An aspartate on a loop of the target, an mRNA interferase, marked the site: it lay between a phenylalanine and an arginine, near strands offering several hydrophobic side chains. The binder was a 121-residue nanobody. All structures and binding outcomes here came from computation, not measurement.

Target: MVKRGDVYYADLSPVVGSEQGGTRPVLIIQNDIGNRHSPTVIVAAITAKIQKAKLPTHVEAMRKDGFDRDSVILLEQVRTIDKQRLTDKITHLDDELMGKVDHALVISLGLIDL

Starting nanobody: QVQLVESGGALVQPGGSLRLSCAASGFTSSDSLMRWYRQAPGKEREWVAGISGGSDSTKYEDSVKGRFTISRDDARNTVYLQMNSLKPEDTAVYYCAKGDPIYYDRGEKYWGQGTQVTVSS

Backbone model:
């Protein structure tokens, strides 16, 4: 069963413009009631860490967190996808890292004044 | 050429232990994230455990945490899964897998052939 904080590979294609496509890691950010009962999940895209500049919605995740290379979780790249797009689970993020994700989501969704 | 060969699967009674091995060739396993997966008949393949490249940080699926230990022997280029307190629901084919950072957007690229673990009374 898919749980909040899990990281899966997902096929995000097709996409348009600056959207993150292809088969890539995604972080499950949907609550576990939704994860249990819905055919869909809410995810944030993950990409390799090669960026020079960062947004307040970016959270770093390192190889030690269960990634093949140092990565960035993009909390501005939030999508709802069907569970059928998910393939293999990669890892599960600890509570400390999920705390950073939660803060970045609050910023990304405009739930806090900047 | 990258190869992964699992071994050590067997029939065991509930409460028993097994150690699975994943012999790696064609790359240095200590530099790579290595994962164990399992697949029971008629079920989707599920992640069991991972060990990071570089730091040997380990992660486990909740249902195996405290019972299973992933480790690696750099001298033998081999990854292990020590499975204790085995339960019938642990019955599956176990696979080891390696990702490829160059192919980050393609999923797990290299898989072993699998080794059967059967837990029954």

Numbering runs sequentially along each chain, with no antibody scheme. The aspartate was target Asp68, paired with nanobody Arg35. Throughout, replaced residues belong to the nanobody and their contact partners to the target, and the parent is the best design at that point.

The first trial combined Tyr104→Phe and Gly107→Arg in CDR3. Tyr104 lay against Pro25, Thr47 and Arg69 and hydrogen-bonded to Ser71, while Gly107 grazed Tyr9 and Thr23. The predicted effect was much weaker binding, with no reliable placement on the target. The missing hydroxyl or the bulky arginine could have been responsible.

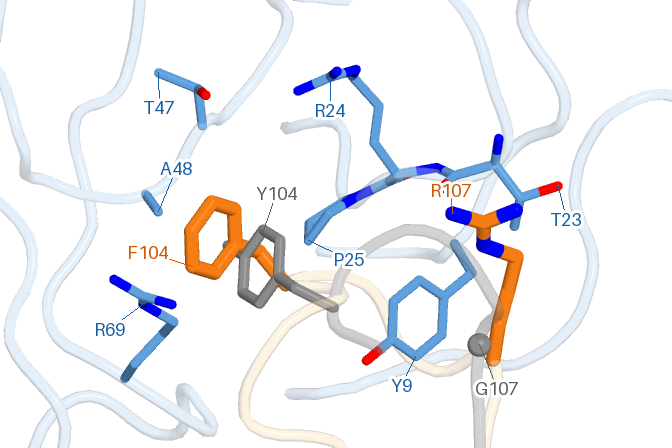
Tyr104→Phe and Gly107→Arg, with old side chains gray, new ones orange, and target residues including Tyr9, Pro25 and Arg69 blue. In every panel, a dashed line is a polar contact in that particular model; the text goes by what most predictions agree on, which may be fewer bonds.

Next came Asp31→Ser in CDR1 and Asp105→Glu in CDR3. The backbone of Asp31 hydrogen-bonded to Arg63, and Asp105 just reached Thr23. According to the prediction, this variant bound far worse than the parent. It had no dependable pose, which those modest contacts did not explain.

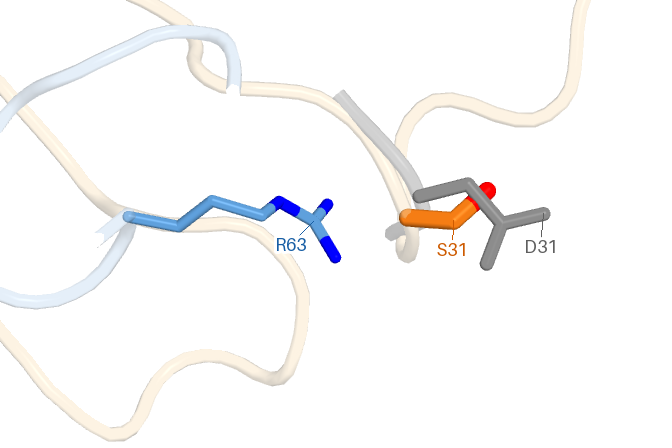
Asp31→Ser beside target Arg63.

Leu33→Tyr in CDR1 was paired with Ser52→Phe in CDR2. Leu33 rested on Gly66, Phe67 and Asp68, and Ser52 skimmed Arg63 and Lys64. Together the replacements sharply lowered computed affinity and left the complex uncertain. Two aromatic rings may have crowded this stretch of the target.

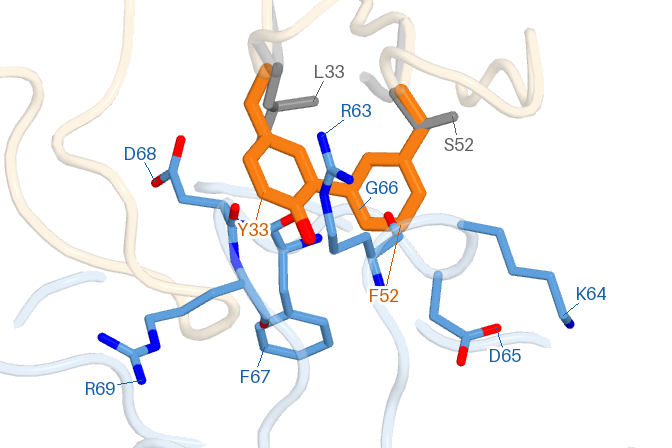
Leu33→Tyr and Ser52→Phe along target Arg63 through Arg69.

Gly54→Arg in CDR2 and Gly99→Asn in CDR3 replaced glycines that brushed Arg63 and Asp68, respectively. The nanobody ended up a much weaker predicted binder, without a convincing pose. Charge repulsion near target Arg63 or lost backbone freedom might account for that.

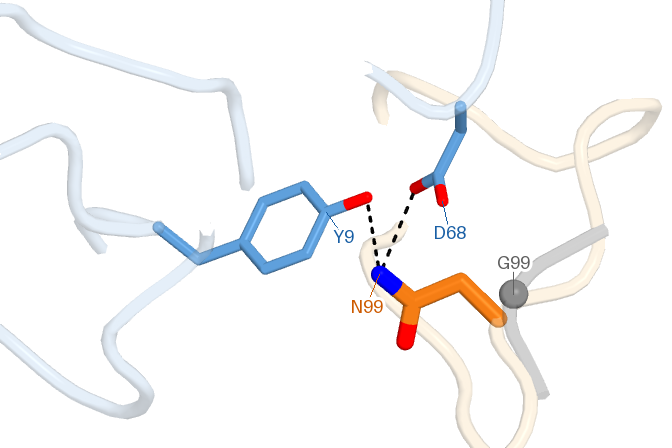
Gly99→Asn with target Tyr9 and Asp68.

Glu108→Leu changed a CDR3 residue that scarcely met Tyr9. Relative to the parent, it raised modelled affinity and was carried forward. Leu108 nestled against Tyr9, Asp88 and Ile90. Nanobody Tyr104 gained a backbone hydrogen bond to Tyr9, while framework Trp47 lost its bond to the Ile90 backbone. Leucine probably suited this largely hydrophobic patch better than a carboxylate near target Asp88.

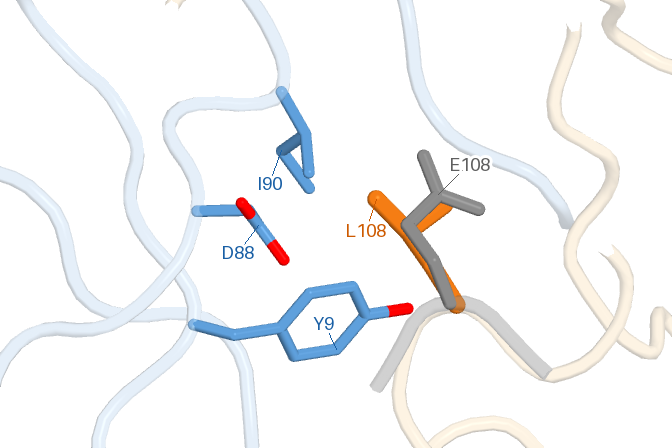
Glu108→Leu with target Tyr9, Asp88 and Ile90.

Arg35→Glu in CDR1 came with Pro101→Trp in CDR3. Besides its salt bridge to Asp68, Arg35 hydrogen-bonded to the backbones of Gly66 and Ile90 and leaned on Ile90. The Pro101 backbone bonded to Arg69. The pair seemed to hurt predicted binding badly, and no trustworthy pose emerged. An acid facing target Asp68 was a likely cause, though the tryptophan could also have interfered.

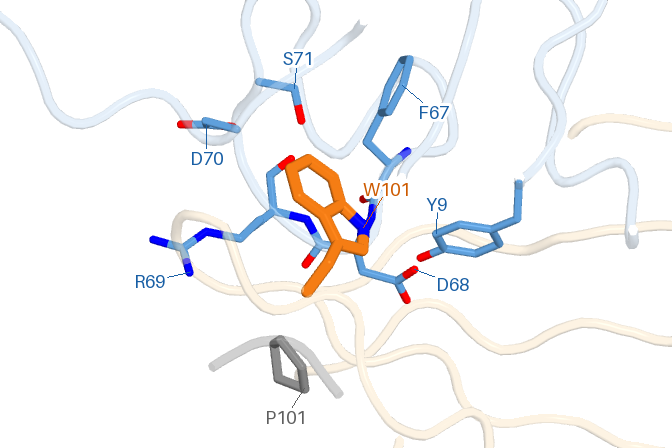
Pro101→Trp near target Tyr9 and Phe67 through Ser71.

Lys59→Asn in CDR2 accompanied Tyr104→Gly. Lys59 lay along Asp65 and bonded to the His92 backbone, while Tyr104 by then engaged Tyr9, Pro25, Thr47, Ala48, Arg69 and Ser71. The expected result was far weaker binding. Asn59 made only glancing contacts, Gly104 bonded backbone to backbone with Thr23, and nanobody Ser57 lost its bond to Lys64. Nanobody Tyr103 took over the packing against Pro25, Thr47 and Arg69, apparently without making up for the losses.

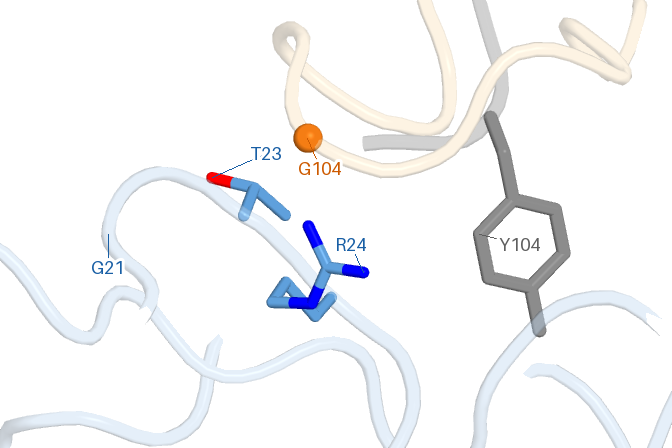
Tyr104→Gly with target Gly21, Thr23 and Arg24.

Arg35→Asn and Gly107→Met altered the partner of target Asp68 and the glycine at the edge of Tyr9. By the prediction, the variant bound much worse than the parent. Asn35 barely reached Ile90. Met107 settled on Tyr9, but nanobody Leu108 lost its packing there, and nanobody Pro101 and Tyr104 lost their backbone bonds. Asparagine probably could not sustain the arginine's network, and methionine may have displaced the leucine.

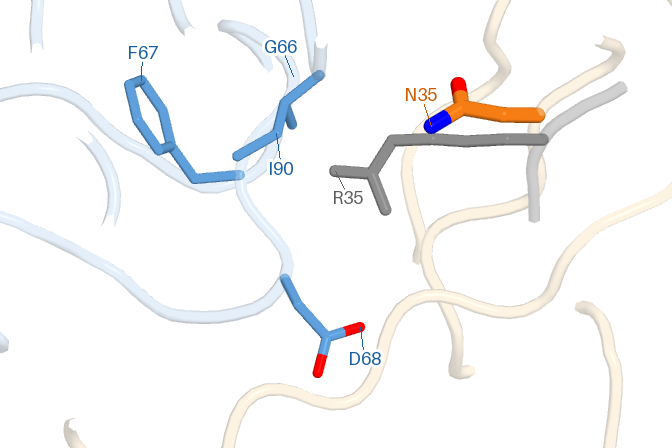
Arg35→Asn with target Gly66, Phe67, Asp68 and Ile90.

Arg35→Lys and Gly99→Pro both involved neighbours of target Asp68, one salt-bridged to it and the other in faint contact. They cut computed affinity steeply, leaving the nanobody without a credible placement. Proline may have distorted CDR3, but this trial could not separate the replacements.

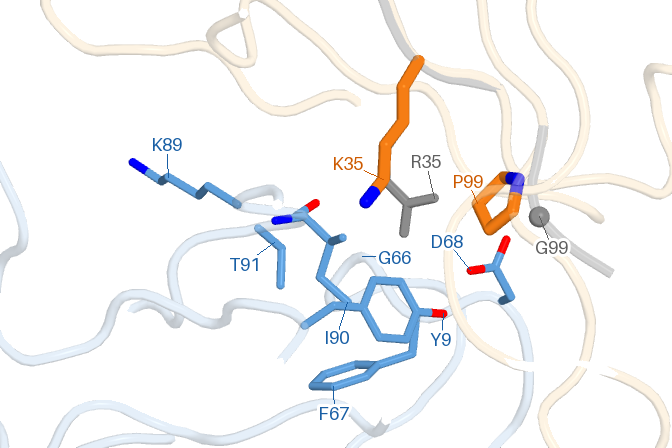
Arg35→Lys and Gly99→Pro near target Gly66, Asp68 and Ile90.

Arg35→Lys was then made alone, at the residue linking Gly66, Asp68 and Ile90. The nanobody came out a far weaker binder in the model. Lys35 only brushed Tyr9 and Ile90. Nanobody Trp47 regained its bond to Ile90, and nanobody Tyr104 lost its bond to Tyr9. Positive charge was evidently insufficient, and the site seemed to need arginine's reach and its several hydrogen-bond donors.

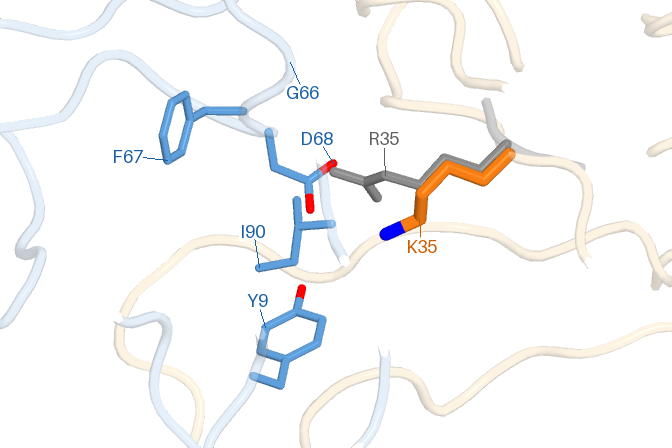
Arg35→Lys with target Tyr9, Gly66, Asp68 and Ile90.

Gly107→Ile put a branched side chain where glycine had lightly touched Tyr9. Against the parent, it lowered predicted affinity. Ile107 found no lasting partner. Nanobody Tyr104 picked up Arg24 but lost its bond to Tyr9, and nanobody Leu108 came off Asp88, suggesting that the extra bulk disturbed the loop.

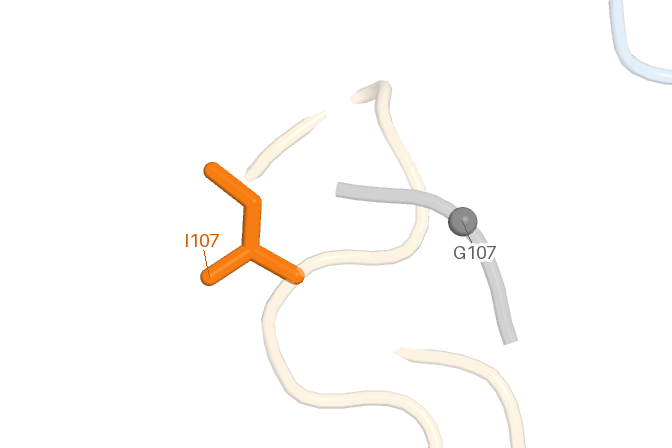
Gly107→Ile, with no target residue near enough to draw.

In CDR3, Ile102→Val was combined with Leu108→Lys. Ile102 grazed Arg69, and Leu108 covered Tyr9, Asp88 and Ile90. The combination appeared very damaging to modelled binding. Neither new residue held a contact, although nanobody Trp47 again bonded to Ile90. Losing the leucine's packing was the likelier cause, but it was not isolated.

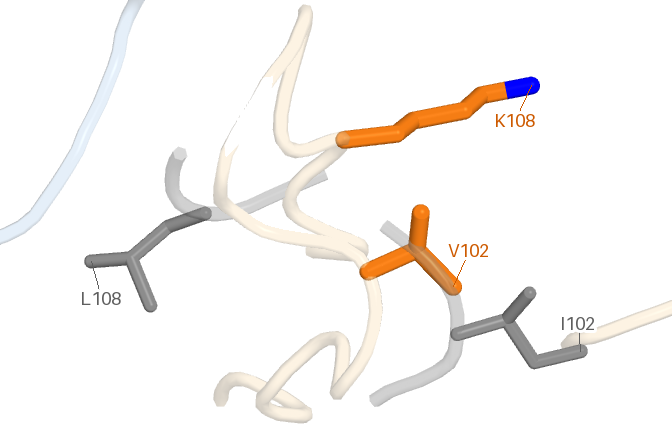
Ile102→Val and Leu108→Lys, with no target residue within drawing range.

Gly53→Ser in CDR2 and Ile102→Glu changed residues in marginal contact with Arg63 and Arg69, respectively. The predicted effect was stronger binding, and both were kept. Ser53 still only skimmed Arg63, Glu102 had no stable partner, and nanobody Asp31 lost its bond to Arg63. The contacts did not explain the gain, though an acid near target Arg69 might have helped electrostatically.

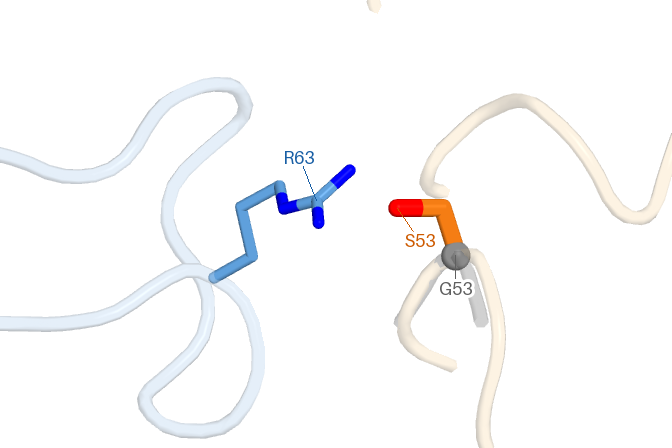
Gly53→Ser beside target Arg63.

Leu108→Pro replaced a leucine that, in this parent, rested on Tyr9. The variant was computed to bind far worse. Pro108 hardly touched Tyr9, presumably because its ring was too short and also constrained the backbone.

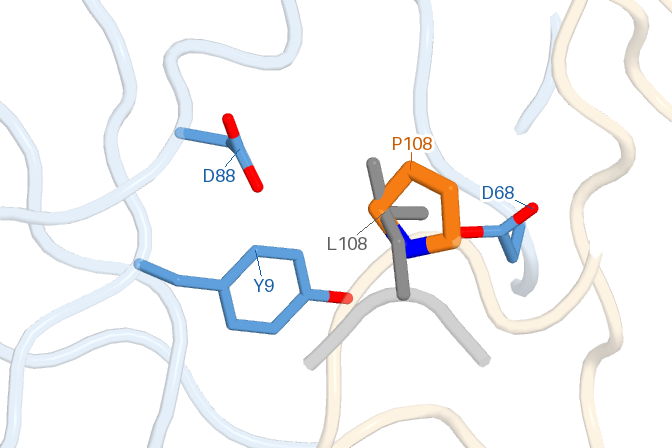
Leu108→Pro with target Tyr9, Asp68 and Asp88.

Arg35→Val was tried with Arg106→Tyr in CDR3. Arg35 still linked Gly66, Asp68 and Ile90, whereas Arg106 merely brushed Thr23. The two replacements greatly reduced expected affinity. Val35 kept no contact, Tyr106 skimmed Thr23 and Arg24, the pose shifted, and nanobody Leu33 left Phe67. Loss of the Arg35 network was again the most plausible reason.

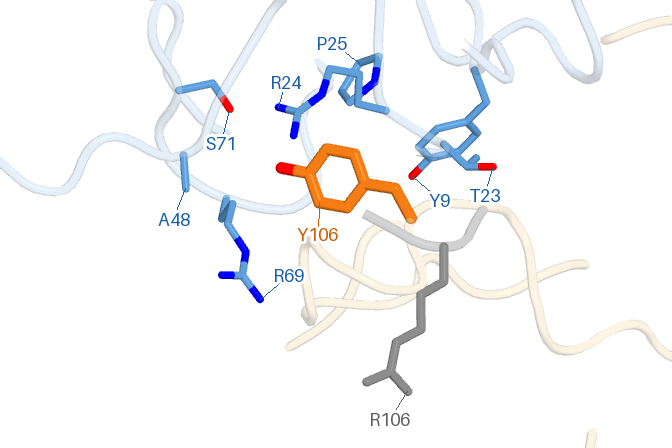
Arg106→Tyr with target residues including Thr23 and Arg24.

Ser29→Phe and Leu33→Ala both fell in CDR1. Ser29 had no consistent contact, and Leu33 sat against Gly66 and Phe67. With both in place the nanobody became a stronger predicted binder, and they were retained. Phe29 made no regular contact, Ala33 lightly met Phe67 and Asp68, and nanobody Leu108 regained Ile90. A smaller residue at 33 may have let the surfaces settle together, though neither replacement was tested alone.

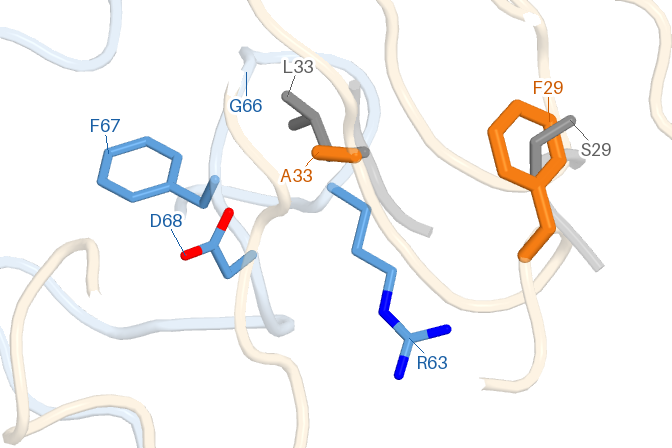
Ser29→Phe and Leu33→Ala with target Arg63, Gly66, Phe67 and Asp68.

That variant was the best overall. It carried Ser29→Phe, Leu33→Ala, Gly53→Ser, Ile102→Glu and Glu108→Leu, and was predicted to bind far better than the start, with a confidently modelled interface.

Final nanobody: QVQLVESGGALVQPGGSLRLSCAASGFTFSDSAMRWYRQAPGKEREWVAGISSGSDSTKYEDSVKGRFTISRDDARNTVYLQMNSLKPEDTAVYYCAKGDPEYYDRGLKYWGQGTQVTVSS

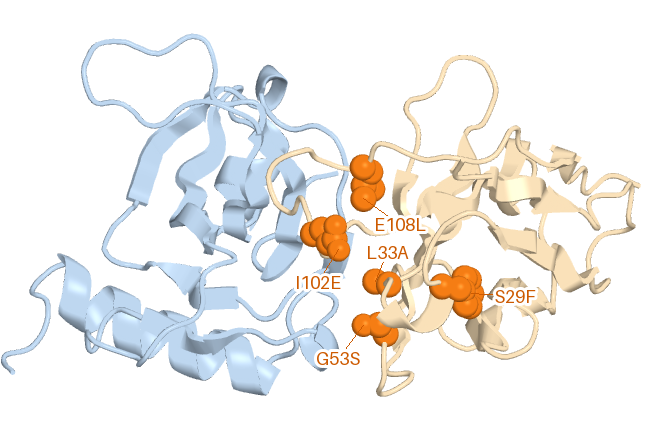
The final complex, with the target pale blue, the nanobody pale orange, and side chains that differ from the start as orange spheres.

Most clearly, the predictions favored arginine at nanobody position 35, bridging target Asp68 and the Gly66 and Ile90 backbones, and a hydrophobic leucine at 108 against Tyr9, Asp88 and Ile90. Tyrosine at 104 supplied ring packing and a hydrogen bond to Ser71, and lysine at 59 reached Asp65 and His92, although each was only changed alongside another residue. Framework Tyr37, Arg45, Trp47 and Trp111 held target Asp88 through Thr91, while nanobody Glu61 and Asp62 paired with Lys89 and Lys3. None of those six was varied.

The predictions also preferred glycine to isoleucine at 107. More tentatively, from paired replacements, they favored a small residue at 33, accepted an acid at 102, and disfavored added bulk at 52, 54, 99 and 101. The changes they most clearly argued against were proline or a charged residue at 108 and any of the tested substitutes for Arg35, even lysine.